Scientist: The target is a MarR-type helix-turn-helix protein from Thermaceae: MIVLAEPEIKAELPLPAELLPYLGFVLSKATASLHGWVNAELAGLRLDFKQVGFLALLYLQGPQSQIELGRKLRIDRTTVVGMVDDLEAKGYLERQPNPHDRRAYRLVLTPSGRRAIEQAEKIVLRTQEEFLSPLQPGERETLLALLRRLI

The starting design is a 69-residue minibinder: MTEEEELEEALKSALKQRRKAAKAVKKIQKYGDGPDSDKLEEKLLNKYYAYDYYARKALRSLKKLRAAQ

Backbone model:
């Protein structure tokens, strides 16, 4: 049996052992823990993991519509509107009119948003390394490869 | 205060807050109902994971510091 947690820190919310054979349960709890760690580090940028994904697509793929981003990230329209409002209020992106459809906005990163996502990428990658530290290096690569085959 | 003493205090504080968040989660899981309780549980779980991270980070830093001596 491989111990994935550091032994000096006892679990305050132990997981039911009877559910550990179920992949969906284990993945759900691992994901919640990882997001909690990443969000703790991202708080200084006033971002969470979901918002970083949103900004990252704009950074990597360039300006695009709310509808395109929502579809790519599989986020409902109402949630995307709220996310865009919040990120615009923080100065990380701005809405631009679409020349061919004035009711369709094009989202563009501001200079502040570009700097924030560049910093957030470093935080996410570093925190992911810390999260995976109980695993051997070969196990880390294998885990990611296996998970990619399932999505 | 030394670096070691600062890290020990950070670890102790993070573990204390982690335990407080865990107790709050257990209470809402036992007695809570409805969507307001579900939302609060999620917020408390996020606090739990944040303090879990800070505790583990402090502990790893302590181990590195002590190993270098």

Where do they meet?

Colleague: The binder's first helix lies against a target loop around K10, E12 and L13. Its second helix crosses a helical face bearing the target's A32, G36, W37, A40 and E41, and also reaches the loop at E6, E8 and I9. All structures and binding outcomes here are computed, not measured.

Scientist: Call the best design so far the reference. Tell me whether K16->R/N46->I leaves binding better or worse.

Colleague: Far better, by prediction, and this candidate becomes the reference. The binder's N46 has no stable contact, whereas I46 packs against the target's A32, H35 and F49. Position 16 makes no lasting contact either way, so burying a nonpolar side chain at 46 is the likelier cause, though the swaps come together. The binder's R18 also gains a salt bridge to the target's E12.

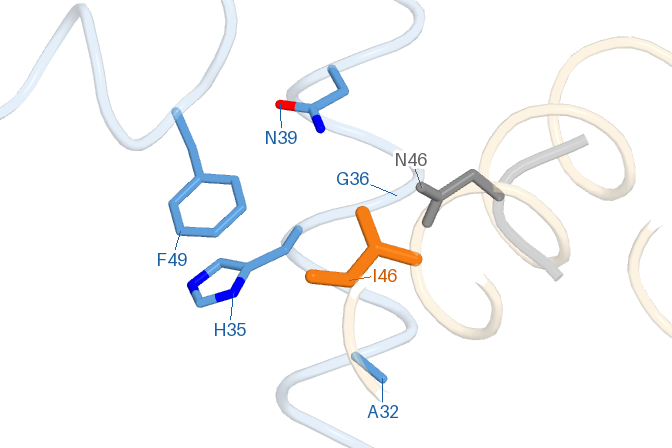
N46->I beside the target's A32, H35 and F49, with the old side chain gray, the new one orange and target residues blue. These views use one predicted model apiece and draw its polar contacts as dashes; a bond that most other predictions lack is treated as absent in the text.

Scientist: Does the R18->T variant lose affinity?

Colleague: Yes, a large loss is predicted, with no reliable bound pose. From the first helix, the binder's R18 hydrogen-bonds to the backbone of the target's K10 and pairs with its E12. Threonine probably lacks the reach and charge to do both.

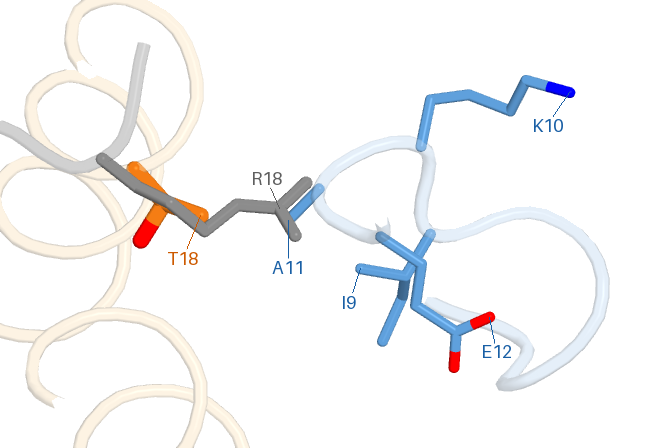
R18->T near the target's K10 and E12.

Scientist: Can you tell me whether binding gets worse or better with L45->E?

Colleague: Better, the predictions say, so the swap is carried forward. On the second helix, the binder's L45 only grazes the target's L13 and A32. Glutamate forms a salt bridge with the target's K29, plausibly a better use of this position. The binder's K26 and Y48 also gain hydrogen bonds to the target loop's backbone.

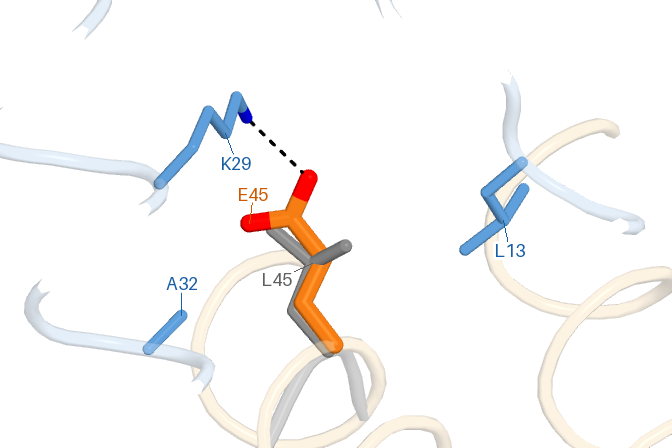
L45->E with the target's L13, K29 and A32.

Scientist: Does S61->A leave binding better or worse than the reference?

Colleague: Far worse, as computed. Neither side chain at this position, late in the second helix, keeps any contact with the target, so the contacts don't explain it.

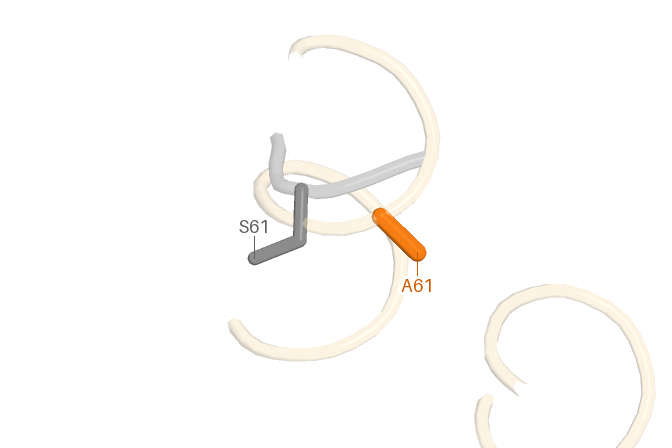
S61->A with the old binder laid onto the new pose and no target residue close enough to draw.

Scientist: Is affinity lost with R18->D?

Colleague: Yes, predicted affinity falls sharply, and the binder finds no convincing pose. Aspartate cannot donate arginine's hydrogen bond to the target's K10 backbone, and its negative charge may repel the target's E12.

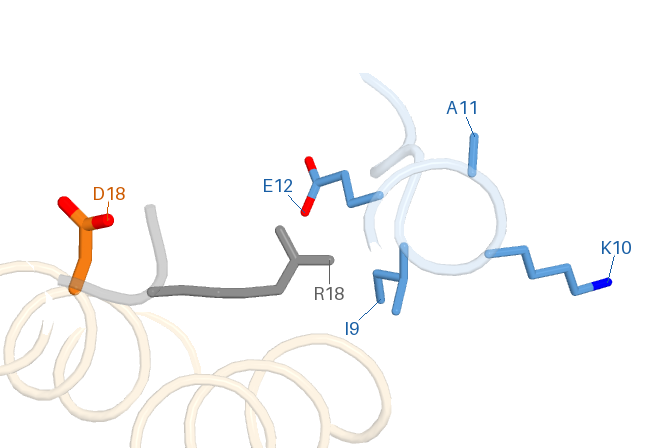
R18->D beside the target's K10 and E12.

Scientist: Does binding get worse or better with I46->Q/Y54->F?

Colleague: Much worse, most likely, with no dependable modelled pose. Glutamine puts a polar group where isoleucine packs against the target's A32, H35 and F49. Phenylalanine lacks the hydroxyl with which the binder's Y54 hydrogen-bonds to the target's A40 backbone. Their effects can't be separated here.

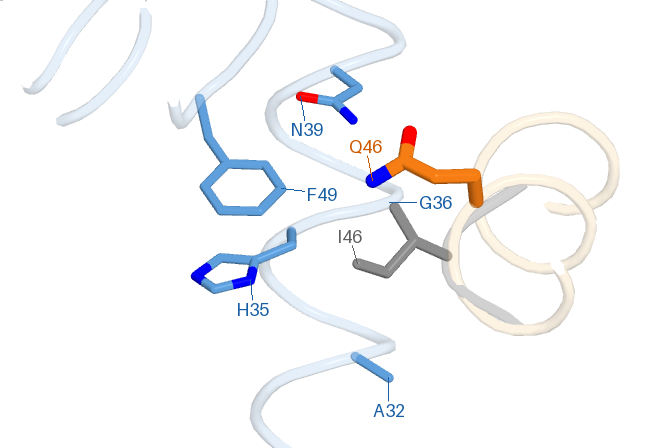
I46->Q laid onto the earlier pose, by the target's A32, H35 and F49.

Scientist: Tell me whether Y54->S/A55->M leaves binding better or worse.

Colleague: Far worse in the prediction, and the binding position is uncertain. Serine offers much less surface than tyrosine for covering the target's A40. Methionine adds bulk where the binder's A55 just brushes the target's I9. Either could be responsible.

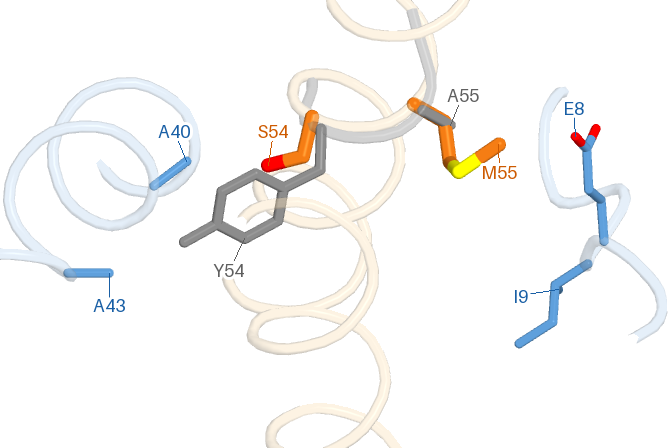
Y54->S/A55->M with the target's I9 and A40.

Scientist: Does the Y49->A/K63->M variant lose affinity?

Colleague: Yes, the expected loss is large, and no trustworthy pose emerges. The binder's Y49 lies over the target's A32 and S33, while its K63 hardly reaches the target's E6 in this reference. Losing the ring seems more damaging, but that is an inference from paired swaps.

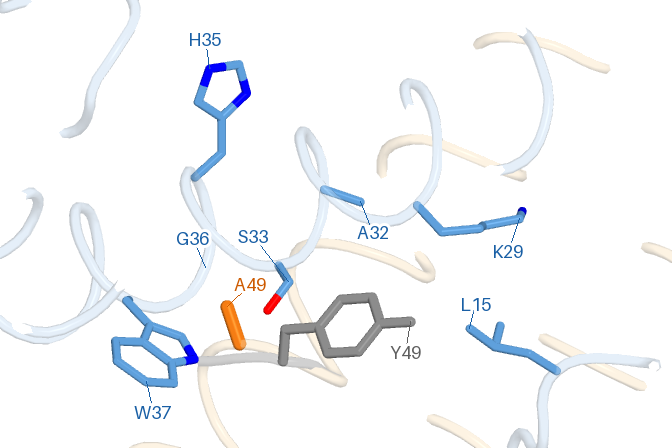
Y49->A laid onto the earlier pose, near the target's A32 and S33.

Scientist: Can you tell me whether binding gets worse or better with Y54->L?

Colleague: Better, according to the model, making this the reference. Leucine gives up the hydrogen bond to the target's A40 backbone but still packs against that residue, and the binder's A22 regains contact with the target's E12. The bond is apparently dispensable, and a compact nonpolar side chain may fit alanine's small surface better.

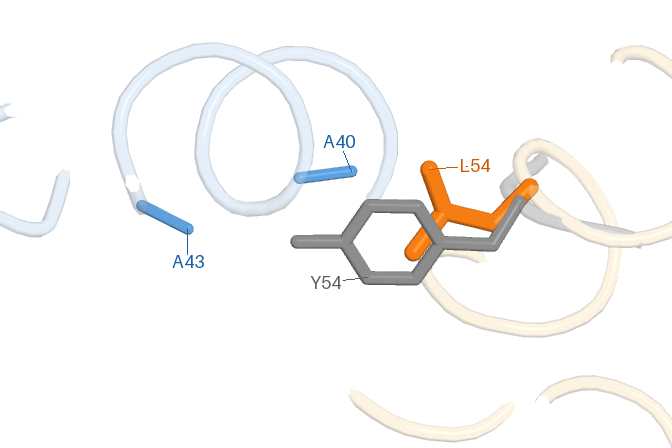
Y54->L beside the target's A40 and A43.

Scientist: Does R18->L leave binding better or worse?

Colleague: Far worse, by prediction, without a credible pose. Leucine can neither hydrogen-bond to the target's K10 backbone nor pair with its E12. Nonpolar bulk seems no substitute for arginine's polar tip.

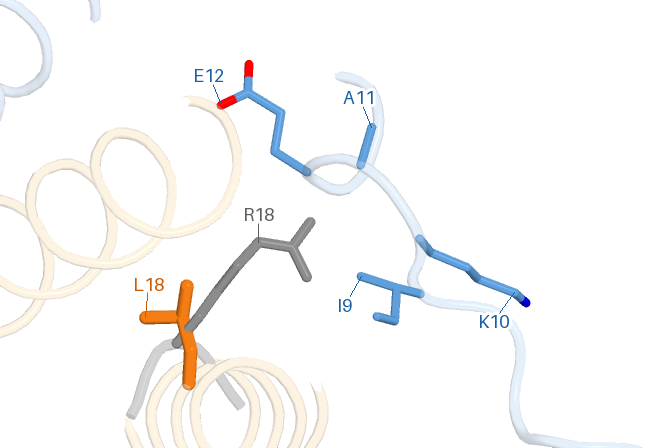
R18->L near the target's K10 and E12.

Scientist: Does A22->T/Y53->A cost affinity?

Colleague: Yes, a great deal, as modelled. The binder's Y53 packs against the target's W37, A40, E41 and E130 and hydrogen-bonds to both glutamates, whereas alanine touches only W37. On the first helix, T22 keeps its packing and adds a hydrogen bond to the target's E12, although the binder's K26 and Y48 lose bonds to that loop. I suspect the missing tyrosine most, but neither swap is isolated.

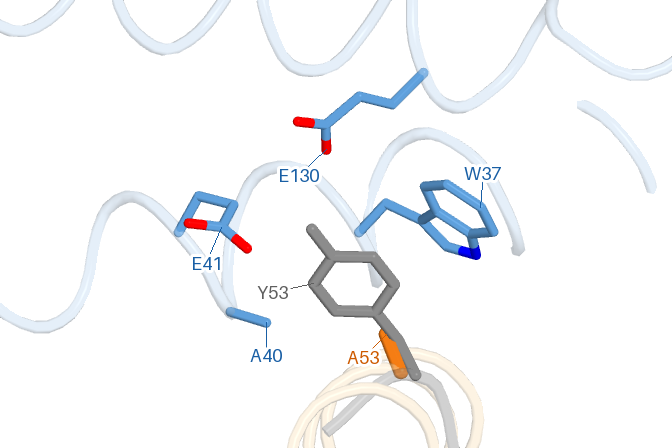
Y53->A with the target's W37, A40, E41 and E130.

Scientist: Is binding worse or better with R18->N/I46->Q?

Colleague: Worse, the predictions indicate. Asparagine merely skims the target's E12, losing the salt bridge and the bond to its K10. Glutamine still meets the target's H35 and F49 but no longer packs on A32. Both may contribute, and the contacts don't show why this pair fares less badly than the earlier candidates at either position.

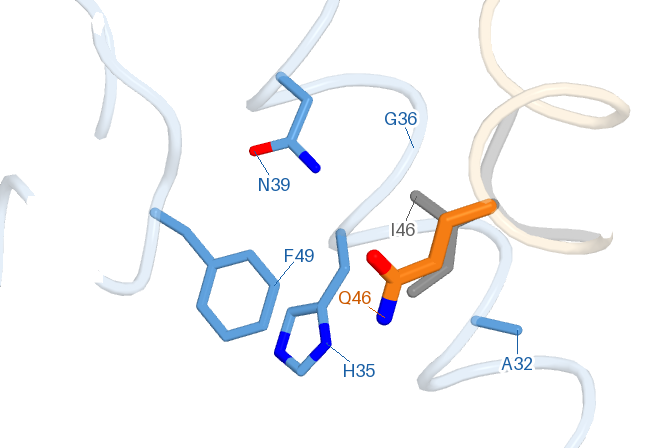
I46->Q against the target's A32, H35 and F49.

Scientist: Tell me whether L54->M leaves binding better or worse.

Colleague: Neither; predicted binding is about equal, and leucine stays. Methionine covers the target's A40 as leucine does, as you might expect from a nonpolar side chain of similar size.

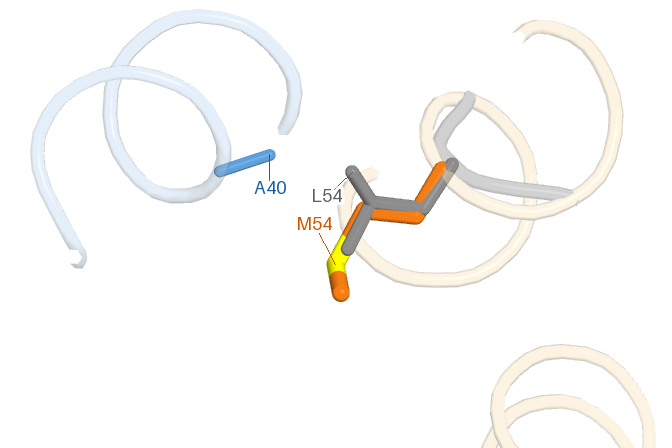
L54->M next to the target's A40.

Scientist: Does the L54->W variant lose affinity?

Colleague: Yes, the computed loss is large, and the pose becomes unreliable. Leucine, methionine and even tyrosine all sit against the target's A40, so tryptophan's broad double ring may exceed the room available.

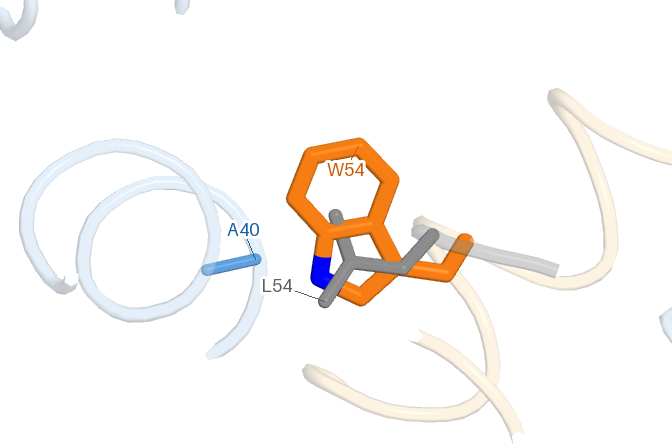
L54->W next to the target's A40.

Scientist: Can you tell me whether binding gets worse or better with D52->K?

Colleague: Worse, in the prediction. The binder's D52 lightly touches the target's L4 and I9, and lysine has no lasting contact. One helical turn away, the binder's R56 loses its hydrogen bonds to the target's E6 and I9 backbone and its packing on I9. Aspartate may hold that arginine in place, where lysine would repel it.

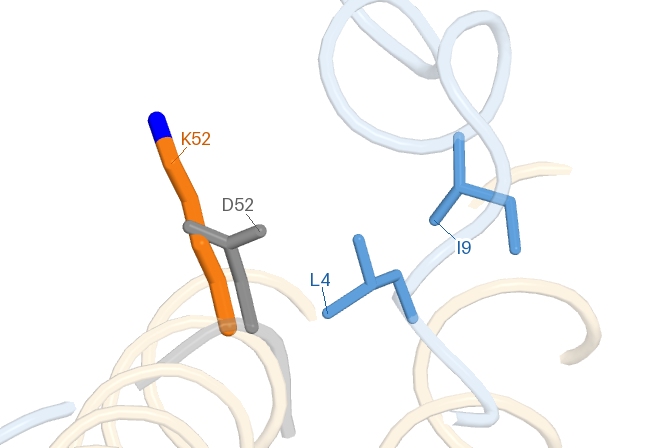
D52->K near the target's L4 and I9.

Scientist: Does R18->N/Y48->R leave binding better or worse?

Colleague: Worse, as computed. Asparagine again gives up arginine's bonds to the target's K10 and E12. The binder's Y48 packs on the target's E12 and L13 and hydrogen-bonds to their backbone, while R48 keeps only the L13 packing. The binder's R19, K26 and R56 also lose polar contacts. The hold on the loop seems to loosen broadly, with neither swap clearly to blame.

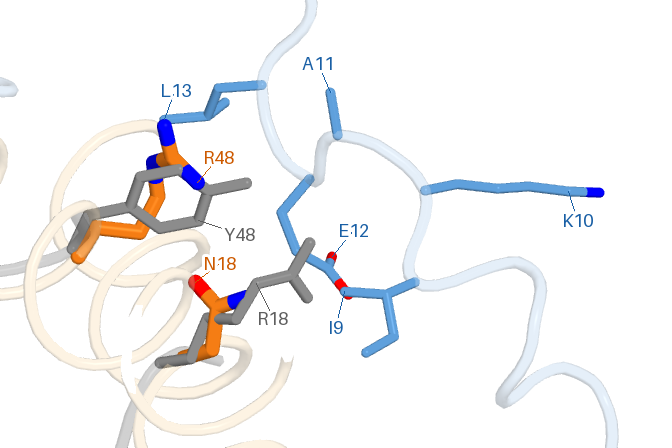
R18->N/Y48->R along the target's K10, E12 and L13.

Scientist: Is affinity lost with E45->Y?

Colleague: No, predicted affinity is roughly preserved, and the reference keeps glutamate. Tyrosine trades the salt bridge to the target's K29 for packing against K29 and L13. Engaging that lysine may matter more than whether it happens through charge or a ring.

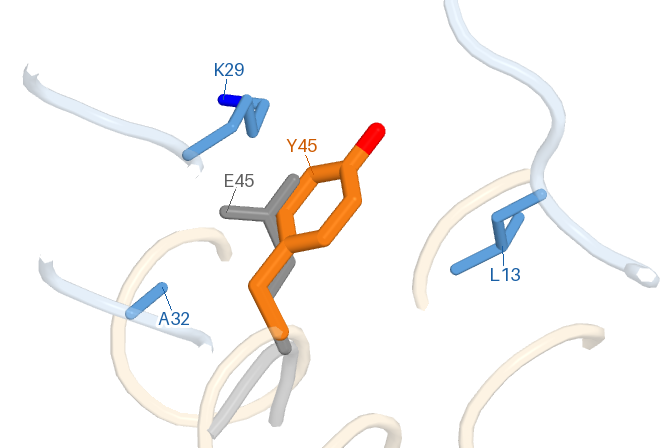
E45->Y with the target's L13 and K29.

Scientist: Does binding get worse or better with A55->F/K57->N?

Colleague: Worse, the model suggests. Phenylalanine packs against the target's L4 and I9, which alanine scarcely does, and the binder's first helix picks up the target's I2 and L4. But asparagine drops the salt bridge from the binder's K57 to the target's E41, and the binder's R56 loses contacts with the target's E6 and I9. The added packing apparently fails to cover those losses.

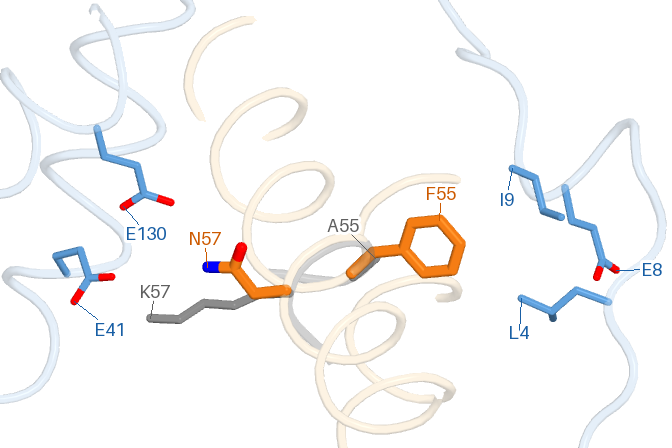
A55->F/K57->N with the target's L4, I9, E41 and E130.

Scientist: Tell me whether I46->A leaves binding better or worse.

Colleague: Far worse, by prediction. Alanine only brushes the target's A32 and G36, giving up isoleucine's packing against A32, H35 and F49. As a lone swap, it supports the idea that filling this patch drives the first candidate's gain.

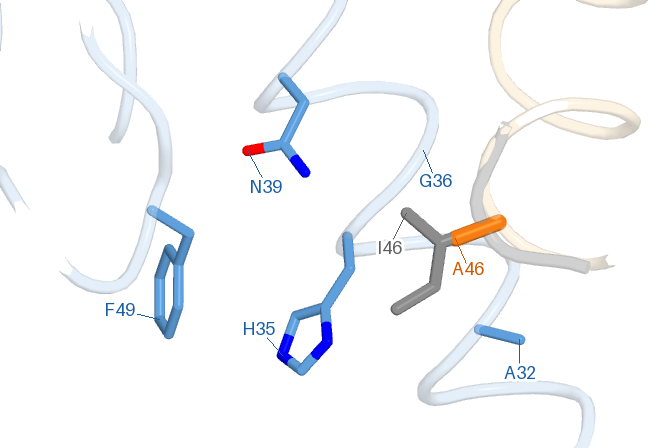
I46->A beside the target's A32, H35, G36 and F49.

Scientist: Which design is best overall?

Colleague: The one carrying K16->R/L45->E/N46->I/Y54->L, predicted to bind far better than the start, with a confidently modelled interface: MTEEEELEEALKSALRQRRKAAKAVKKIQKYGDGPDSDKLEEKLEIKYYAYDYLARKALRSLKKLRAAQ

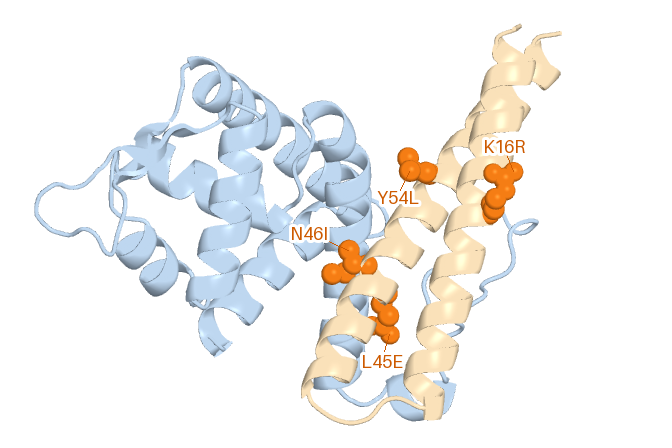
The final complex, with the target pale blue, the binder pale orange and side chains that differ from the start as orange spheres.

Scientist: What does this target want from a binder?

Colleague: The predictions favor a polar grip on the loop and close packing on the helical face. The clearest requirements are arginine at binder position 18, for the target's K10 backbone and E12, and a substantial nonpolar residue such as isoleucine at 46, for its A32, H35 and F49. Position 54 suits leucine or methionine over the target's A40, and 45 suits glutamate or tyrosine against its K29.

They also favor keeping the binder's D52 beside the loop-binding R56, and S61, for reasons the contacts don't reveal. The binder's Y48, Y49 and Y53, and its K57 opposite the target's E41, look worth keeping too, though that evidence comes from paired swaps. What the predictions disfavor is a short, acidic or nonpolar residue at binder position 18, a tiny one at 46, lysine at 52 and tryptophan at 54.